# Supplementary Note: Sequential Edits to a Nanobody Against a DUF3601 Domain-Containing Protein

The target is a DUF3601 domain-containing protein from a Chitinophagaceae bacterium, and the binder is a nanobody; both chains are numbered sequentially.

Target sequence: MTLQEFSLLPESDKATFVWSGKFQTYRNEEGFTIMLYKVEDFYVEVYYETNTNKRIAFIPIDKARRAELYFEFILN

Starting nanobody: QVQLVESGGGLVQPGGSLRLSCVDSRSILSKYHSNWYRQAPGKERELVAALLVNGMTFYADSVKGRFTISRDNAKNTVYLQMRDLKPEDTAVYYCNLMSIRPGGKNPWGQGTQVTVSS

This is the structural model for those sequences.
């Protein structure tokens, strides 16, 4: 499955696919805790609202974007 | 500059145990997420365990049930208790604090070697 095909999935199918992947690490933004999963040849960020732990979004990212966001923790 | 000092690494036989420590005398641990990462030669660094400020913990699947992260705020120390060690656990282990504030610093230790070999 490609990143673009993933983006078109219903939310429940996105969840099923992501949970079969490998959790790698996490990061913070104001108000969000963001969990990073590796899925096949790309990555998915799962956004959670920090105070409620409510899942807000599945955001697919490619290798280059992962490097930008997580360089300090994984690649440095 | 903020620095973390890891200790407790070493050579251990399979099935053995080690307790890693990470001391930060200049930060208040309760205001940071506490993390242990590890890196084996030729591999990316991977998150092993996380202890968030709200008390939640996360573990890599490969270490669940064997490793426990904890902290002692009075001693400014984060721990990683490792049990039932396997050769695959051989790596340099790094302590990291992740700021909960946007733009905050995320200090790292120098690493401590863990080698699991018979």
């Amino acid at each position: 499955m490609t990143l673009q095909e993933f983006s078109l999935l219903p939310e429940s199918d996105k969840a099923t696919f992501v949970w079969s992947g490998k959790f790698q690490t996490y990061r913070n933004e104001e108000g969000f805790t963001i969990m990073l999963y590796k899925v096949e040849d790309f990555y998915v960020e799962v956004y959670y609202e920090t105070n409620t732990n409510k899942r807000i979004a599945f955001i697919p990212i490619d290798k280059a974007r992962r490097a930008e966001l997580y360089f300090e923790f994984i690649l440095n | 500059q903020v620095q973390l000092v890891e200790s407790g690494g070493g050579l251990v036989q399979p099935g053995g145990s080690l307790r890693l420590s990470c001391v930060d005398s200049r930060s208040i641990l309760s205001k940071y997420h506490s993390n242990w990462y590890r890196q084996a030669p030729g591999k990316e660094r991977e998150l092993v365990a996380a202890l968030l400020v709200n008390g939640m913990t996360f573990y890599a699947d490969s270490v669940k049930g064997r490793f426990t992260i904890s902290r002692d705020n009075a001693k400014n120390t984060v721990y990683l208790q490792m049990r039932d060690l396997k050769p695959e656990d051989t790596a340099v282990y790094y302590c990291n604090l992740m700021s909960i504030r946007p733009g905050g610093k995320n200090p790292w230790g120098q690493g401590t070697q863990v080698t699991v070999s018979s």

Structures and outcomes alike are computed, not measured: each effect comes from comparing how a structure prediction model rates the interfaces of mutant and parent.

## N54→A

The first edit, N54→A, falls in CDR2 of the starting nanobody. N54 is a polar residue with no steady contact to the target, although its loop lies close to the surface.

The mutant is a better predicted binder than the starting design and becomes the parent. A54 now packs against target N51, and its backbone hydrogen-bonds to target N53. The whole pose shifts: binder H33 gains a hydrogen bond and packing with target T33, while framework residue E44 gives up its salt bridge with target R66. A plausible reason is that the small, nonpolar alanine lets this loop settle closer to the target than asparagine does.

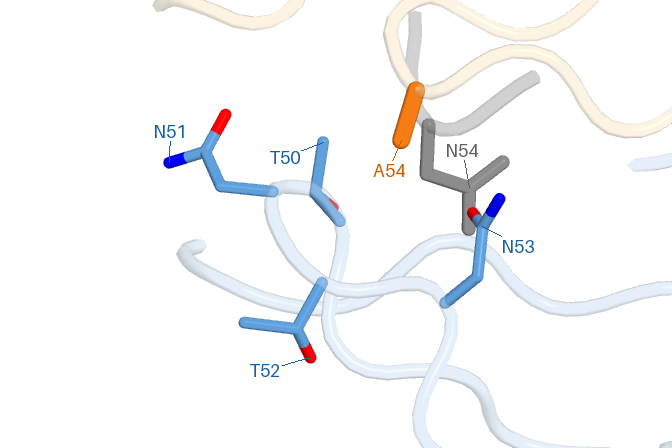
Close-up of N54→A with target residues T50, N51, T52 and N53 in blue, the old side chain in gray and the new one in orange, and the old binder laid onto the new pose. Here and below, any dashes link polar atoms that lie close in one sampled model; a bond that most other predictions lack is treated as absent in the text.

## M98→R

M98 sits in CDR3 and packs on target Y26. The edit M98→R exchanges a flexible, uncharged side chain for one that is long and positively charged.

Predicted binding is stronger, and the mutant replaces its parent. The R98 side chain hydrogen-bonds to the backbone of target Y26 while still packing on Y26, and it also reaches target F73. Elsewhere, binder L52 picks up packing on target M35. Arginine probably helps by adding a polar interaction without giving up the packing that methionine provided.

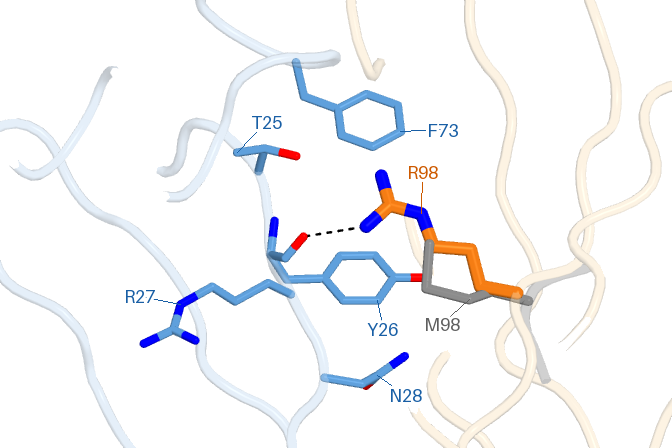
Close-up of M98→R with target residues T25, Y26, R27, N28 and F73.

## I100→T

Also in CDR3, I100 packs on target T50. The edit I100→T shortens the side chain and adds a hydroxyl group, but keeps the branch next to the backbone.

The mutant scores level with the parent, which is retained. T100 still packs on target T50, which may be why little changes. Binder P102 loses its packing on target E29 and E30, apparently at no overall cost.

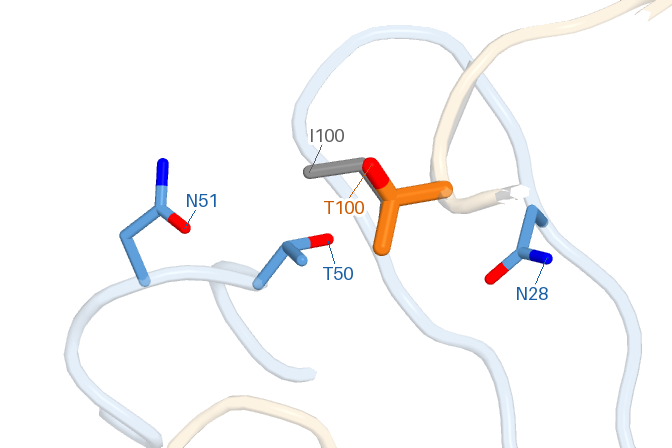
Close-up of I100→T with target residues N28, T50 and N51.

## H33→M/Y59→L

This mutant carries two edits. In CDR1, H33→M replaces a residue that packs on target Y26 and T33 and hydrogen-bonds to target N28 and T33. In CDR2, Y59→L replaces a tyrosine that makes only marginal contact with target F23.

The pair scores far below the parent and is set aside. The model places neither M33 nor L59 with confidence, so their new contacts cannot be read. Methionine is a poor substitute for histidine's hydrogen bonds, which may account for part of the loss, but the two edits were not separated and neither can be blamed alone.

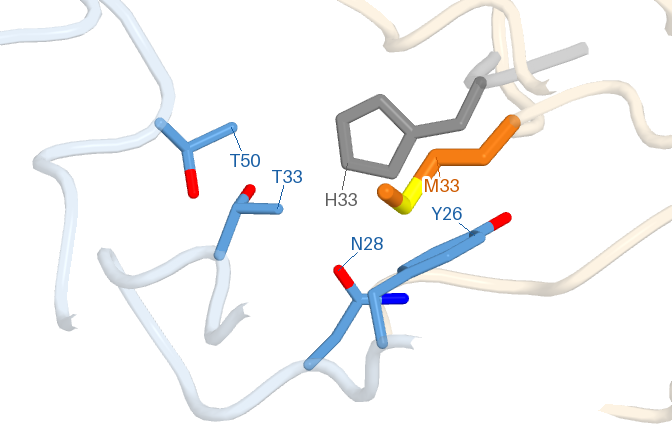
Close-up of H33→M with target residues Y26, N28, T33 and T50.

## R98→I

Position 98 is edited again, now from the arginine that hydrogen-bonds to the backbone of target Y26 and packs on Y26 and F73. R98→I puts a branched, uncharged hydrocarbon there.

The mutant is a far poorer predicted binder, so R98 stays. I98 packs on target Y26 only. Contacts also disappear nearby, including the hydrogen bond from the backbone of binder S99 to target N28. The likely reason is that isoleucine has no polar group with which to replace arginine's hydrogen bond.

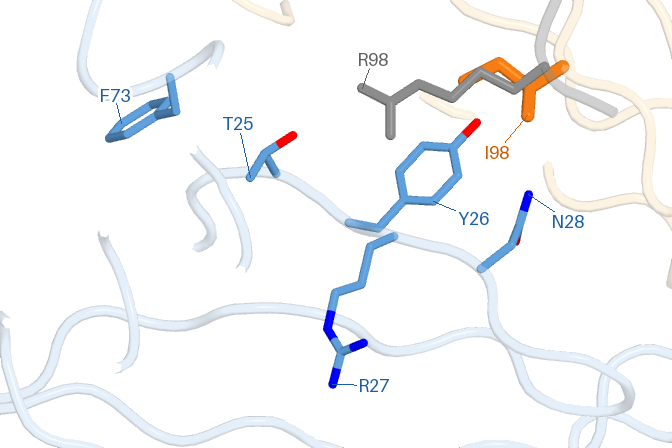
Close-up of R98→I with target residues T25, Y26, R27, N28 and F73.

## I100→S

I100, still packed on target T50, is now changed to serine. I100→S leaves a hydroxyl group, as threonine does, but without threonine's methyl group.

Predicted binding is far weaker, and the parent is unchanged. S100 makes only faint contact with target N28, E29 and T50, and binder H33 loses its packing on target T33. Since threonine at this position keeps both the packing on T50 and the parent's standing, the missing methyl group is a reasonable suspect.

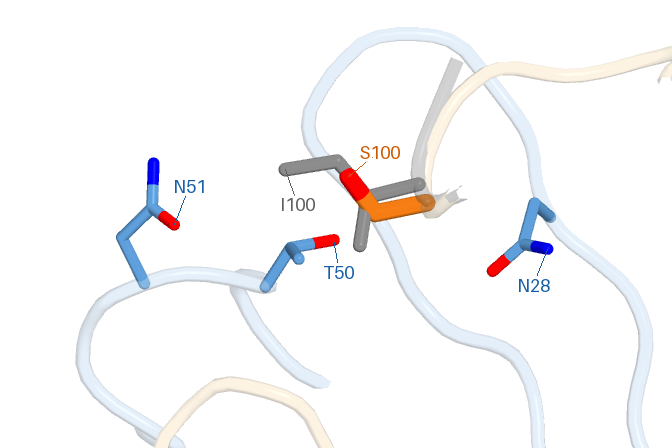
Close-up of I100→S with target residues N28, T50 and N51.

## L52→I

L52, in CDR2, packs on target T33 and M35. The edit L52→I keeps the size and the greasy character but moves the branch closer to the backbone.

The mutant scores below the parent and is not carried forward. I52 holds on to target M35 but loses T33, and binder P102 no longer packs on target E30. The changed shape of the side chain, rather than its polarity, is the probable cause.

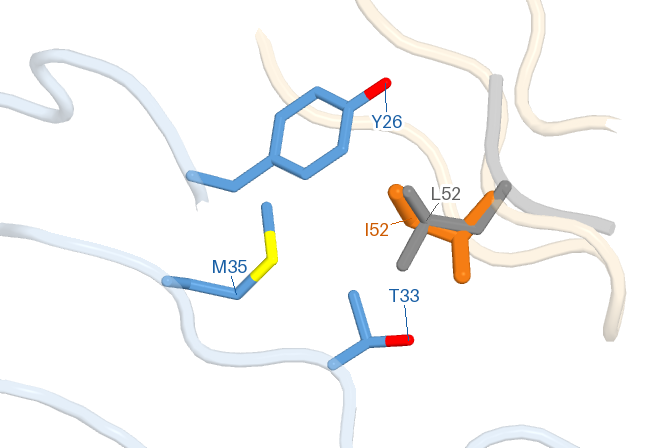
Close-up of L52→I with target residues Y26, T33 and M35.

## A50→Y

A50 lies in CDR2 and packs on target Y26. A50→Y replaces one of the smallest side chains with a large aromatic one.

This is a far poorer predicted binder, and alanine is kept. The model does not settle on a reliable position for Y50, so no new contacts can be described. Tyrosine's bulk may simply be too much for a place that alanine fills.

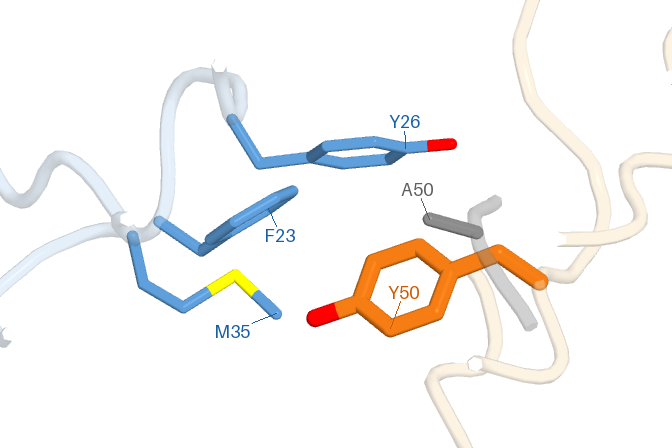
Close-up of A50→Y with target residues F23, Y26 and M35.

## L52→F

The next edit returns to L52 and its packing on target T33 and M35. L52→F retains a hydrophobic side chain but makes it larger, flat and aromatic.

The mutant falls far below the parent, which still stands. F52 has no trustworthy placement in the model. Its extra size is a likely problem, and the result agrees with L52→I in suggesting that being hydrophobic is not enough here.

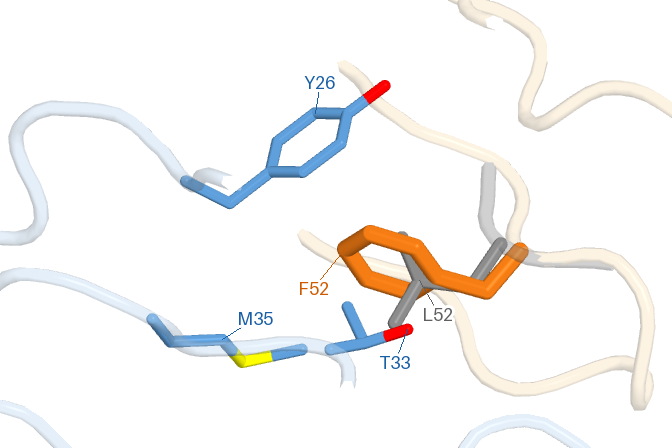
Close-up of L52→F with target residues Y26, T33 and M35.

## R98→L

R98 is tested against a second aliphatic residue. R98→L again removes the charge and the side chain's hydrogen bond to the backbone of target Y26, along with packing on Y26 and F73.

Predicted binding drops by a large margin, and the parent remains. L98 packs on target Y26 but not on F73, while binder L52 loses target M35 and P102 loses E29. As with isoleucine, packing on Y26 alone does not seem to make up for the lost polar contact.

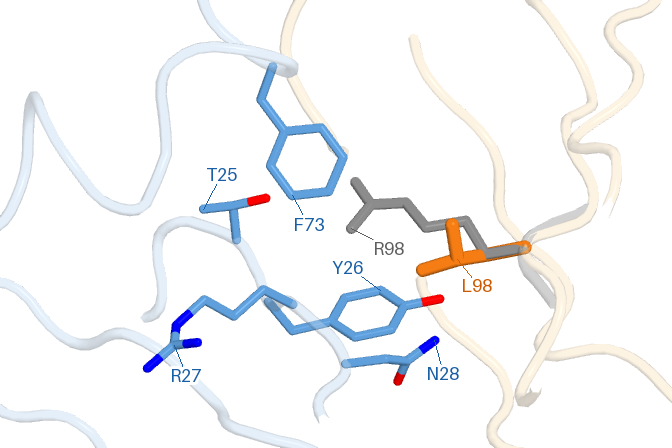
Close-up of R98→L with target residues T25, Y26, R27, N28 and F73.

## N35→S/G55→S

Two edits arrive together. N35→S, in CDR1, alters a residue that both hydrogen-bonds to and packs on target Y26; G55→S, in CDR2, adds a small polar side chain where glycine only grazes target N53.

The double mutant is a far poorer predicted binder and is dropped. Neither serine is placed confidently. Serine is shorter than asparagine and lacks its amide, so a weakened contact with Y26 is one possible explanation, though G55→S could also contribute.

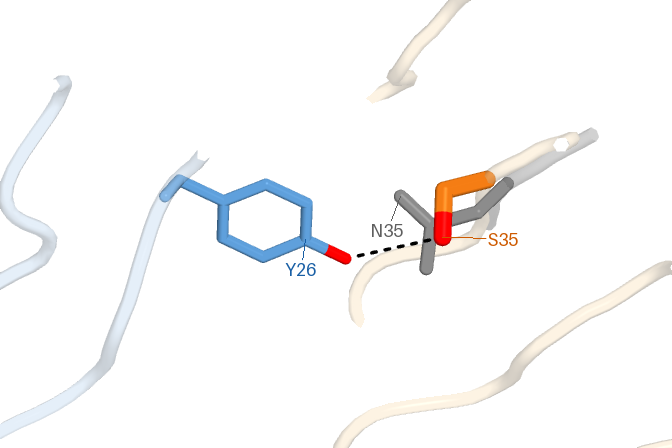
Close-up of N35→S with target residue Y26.

## F58→M

F58, in CDR2, packs on target F23, M35, Y37 and Y48. F58→M trades the aromatic ring for a flexible, still hydrophobic chain.

The mutant scores far below the parent, so phenylalanine is retained. Yet M58 still packs on target F23, M35 and Y37, losing only Y48. These contacts do not readily explain so large a drop.

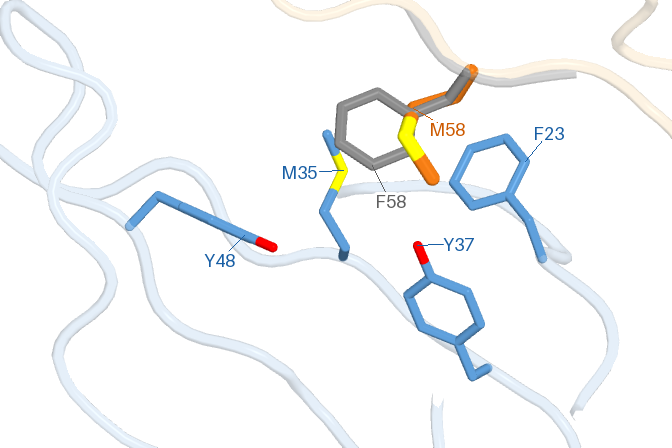
Close-up of F58→M with target residues F23, M35, Y37 and Y48.

## R98→F

A third hydrophobic replacement is tried at position 98, where R98 hydrogen-bonds to the backbone of target Y26 and packs on Y26 and F73. R98→F offers an aromatic ring to a neighborhood that already holds two.

Far weaker predicted binding follows, and arginine stays in place. The model gives F98 no dependable position. Like isoleucine and leucine, phenylalanine lacks the charge and the hydrogen-bonding groups of arginine, which is the simplest reading of all three results.

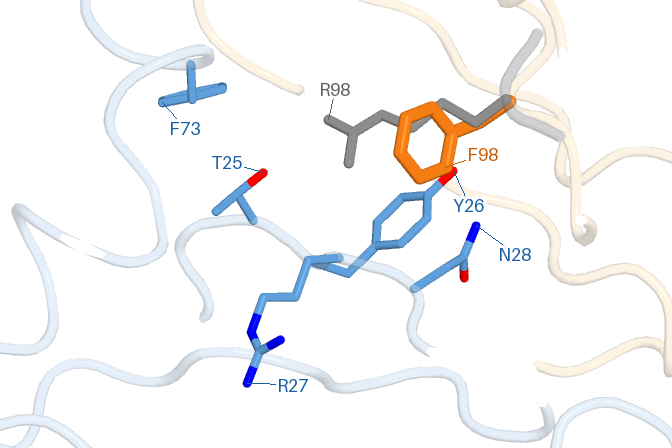
Close-up of R98→F with target residues T25, Y26, R27, N28 and F73.

## V53→L

V53, in CDR2, packs on target T50. V53→L lengthens the side chain slightly without changing its hydrophobic nature.

The mutant is a poorer predicted binder, and the parent holds. L53 has no steady contact with the target, and binder P102 loses its packing on target E30. The longer leucine probably suits the space beside T50 less well than the compact valine.

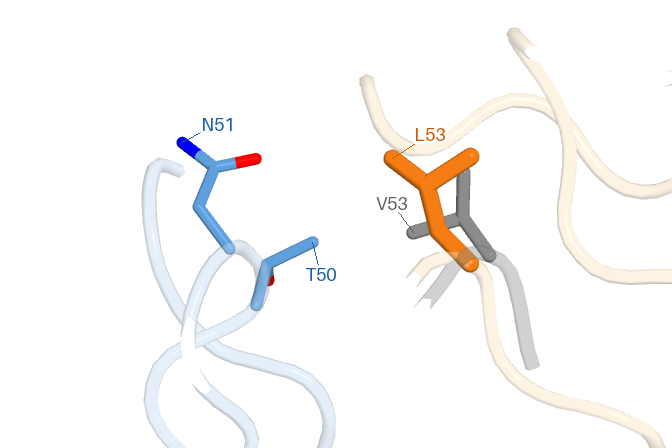
Close-up of V53→L with target residues T50 and N51.

## P102→S

In CDR3, P102 packs on target E29 and E30. P102→S replaces the rigid ring with a small polar side chain.

The outcome is roughly even with the parent, which is kept. S102 makes no steady contact with the target, so the packing of P102 on the two glutamates appears to count for little in the prediction.

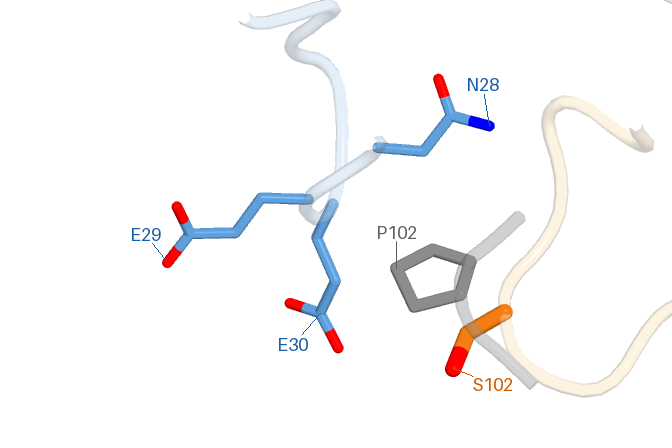
Close-up of P102→S with target residues N28, E29 and E30.

## L29→I/I100→T

This mutant combines L29→I, in CDR1, where L29 has no steady target contact, with I100→T, in CDR3, where I100 packs on target T50.

The pair is about as good a predicted binder as the parent, and nothing is carried forward. I29 remains without steady contact, T100 keeps its packing on T50, and binder P102 loses target E30. I100→T alone also came out level, so adding L29→I makes no evident difference.

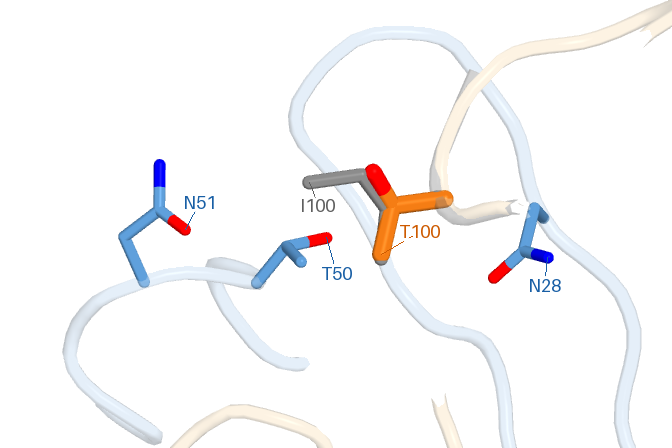
Close-up of I100→T, from the L29→I/I100→T mutant, with target residues N28, T50 and N51.

## F58→A

F58 is edited once more, from its packing on target F23, M35, Y37 and Y48. F58→A removes nearly the whole side chain.

The mutant scores about the same as the parent, which stays. A58 touches only target F23, and binder P102 loses E29 and E30, while binder A54 gains packing on target N53. That alanine costs little where methionine costs much is not explained by the contacts, since methionine keeps more of them.

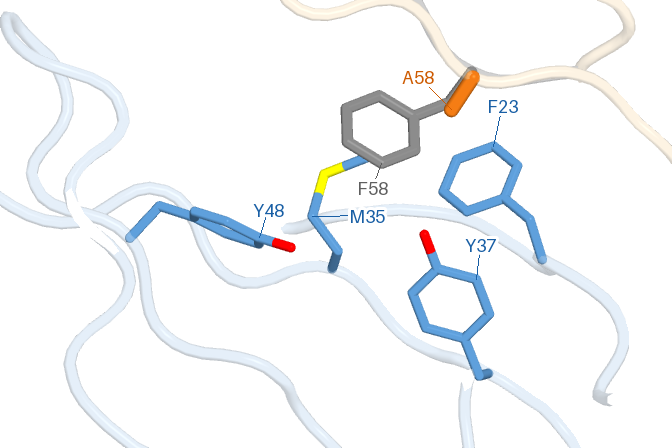
Close-up of F58→A with target residues F23, M35, Y37 and Y48.

## N35→W

N35, with its hydrogen bond to target Y26 and its packing there, is changed alone this time. N35→W brings in the largest of the natural side chains.

Predicted binding is far weaker, and N35 is kept. No confident position emerges for W35. Tryptophan lacks asparagine's amide and is much bulkier, and either difference could be responsible.

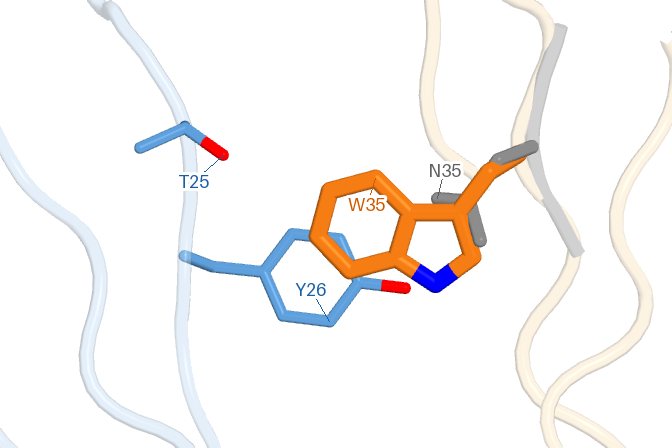
Close-up of N35→W with target residues T25 and Y26, the mutant laid onto the earlier design's pose.

## T57→A/I100→T

The last mutant joins T57→A, in CDR2, to I100→T, in CDR3. T57 has no steady contact with the target, and I100 packs on target T50.

Together they score above the parent, and both edits are carried forward. A57 still makes no steady contact, T100 packs on T50, and binder P102 loses target E30. Because I100→T alone came out level, T57→A probably matters to the gain, but it was never tried by itself, and the contacts do not show how it would act.

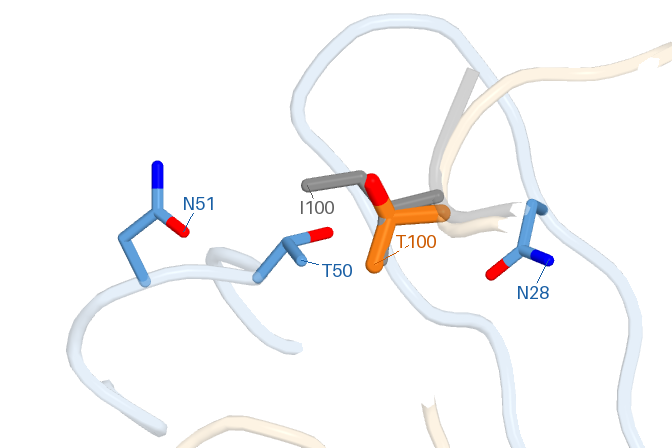
Close-up of I100→T, from the T57→A/I100→T mutant, with target residues N28, T50 and N51.

## The final design

The T57→A/I100→T mutant is the best design overall. It carries N54→A, M98→R, T57→A and I100→T, and is a far better predicted binder than the starting nanobody, with moderate confidence in its modelled interface.

Final nanobody: QVQLVESGGGLVQPGGSLRLSCVDSRSILSKYHSNWYRQAPGKERELVAALLVAGMAFYADSVKGRFTISRDNAKNTVYLQMRDLKPEDTAVYYCNLRSTRPGGKNPWGQGTQVTVSS

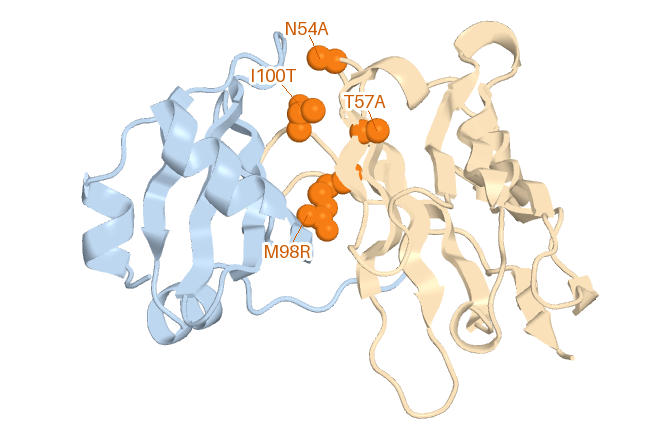
The whole final complex, with the target in pale blue, the binder in pale orange and the side chains that differ from the start shown as orange spheres.

## What this target wants from a binder

The predictions favor a binder built around target Y26. Position 98 should be arginine: its side chain hydrogen-bonds to the Y26 backbone and, in the final model, also forms a salt bridge with target E72. Isoleucine, leucine and phenylalanine all fare far worse there. Position 35 favors asparagine, which hydrogen-bonds to Y26; tryptophan does badly, as does serine, though only alongside G55→S. Position 50 favors a small residue such as alanine over tyrosine.

Around target T33 and M35, position 52 prefers leucine to isoleucine or phenylalanine, so shape matters as well as greasiness. Histidine at position 33 hydrogen-bonds to target N28 and T33 and looks worth keeping, although its only replacement came with Y59→L.

Near target T50, position 53 favors valine over leucine, and position 100 tolerates isoleucine or threonine but not serine. Alanine is preferred to asparagine at position 54, where the loop meets target N51 and N53.

Some contacts appear to matter less. P102 can lose its packing on target E29 and E30 at little predicted cost. Position 58 accepts alanine but not methionine, a warning that counting contacts does not always forecast the result. What the predictions advise against, above all, is giving up the polar contacts with Y26 or forcing large side chains into the positions beside it.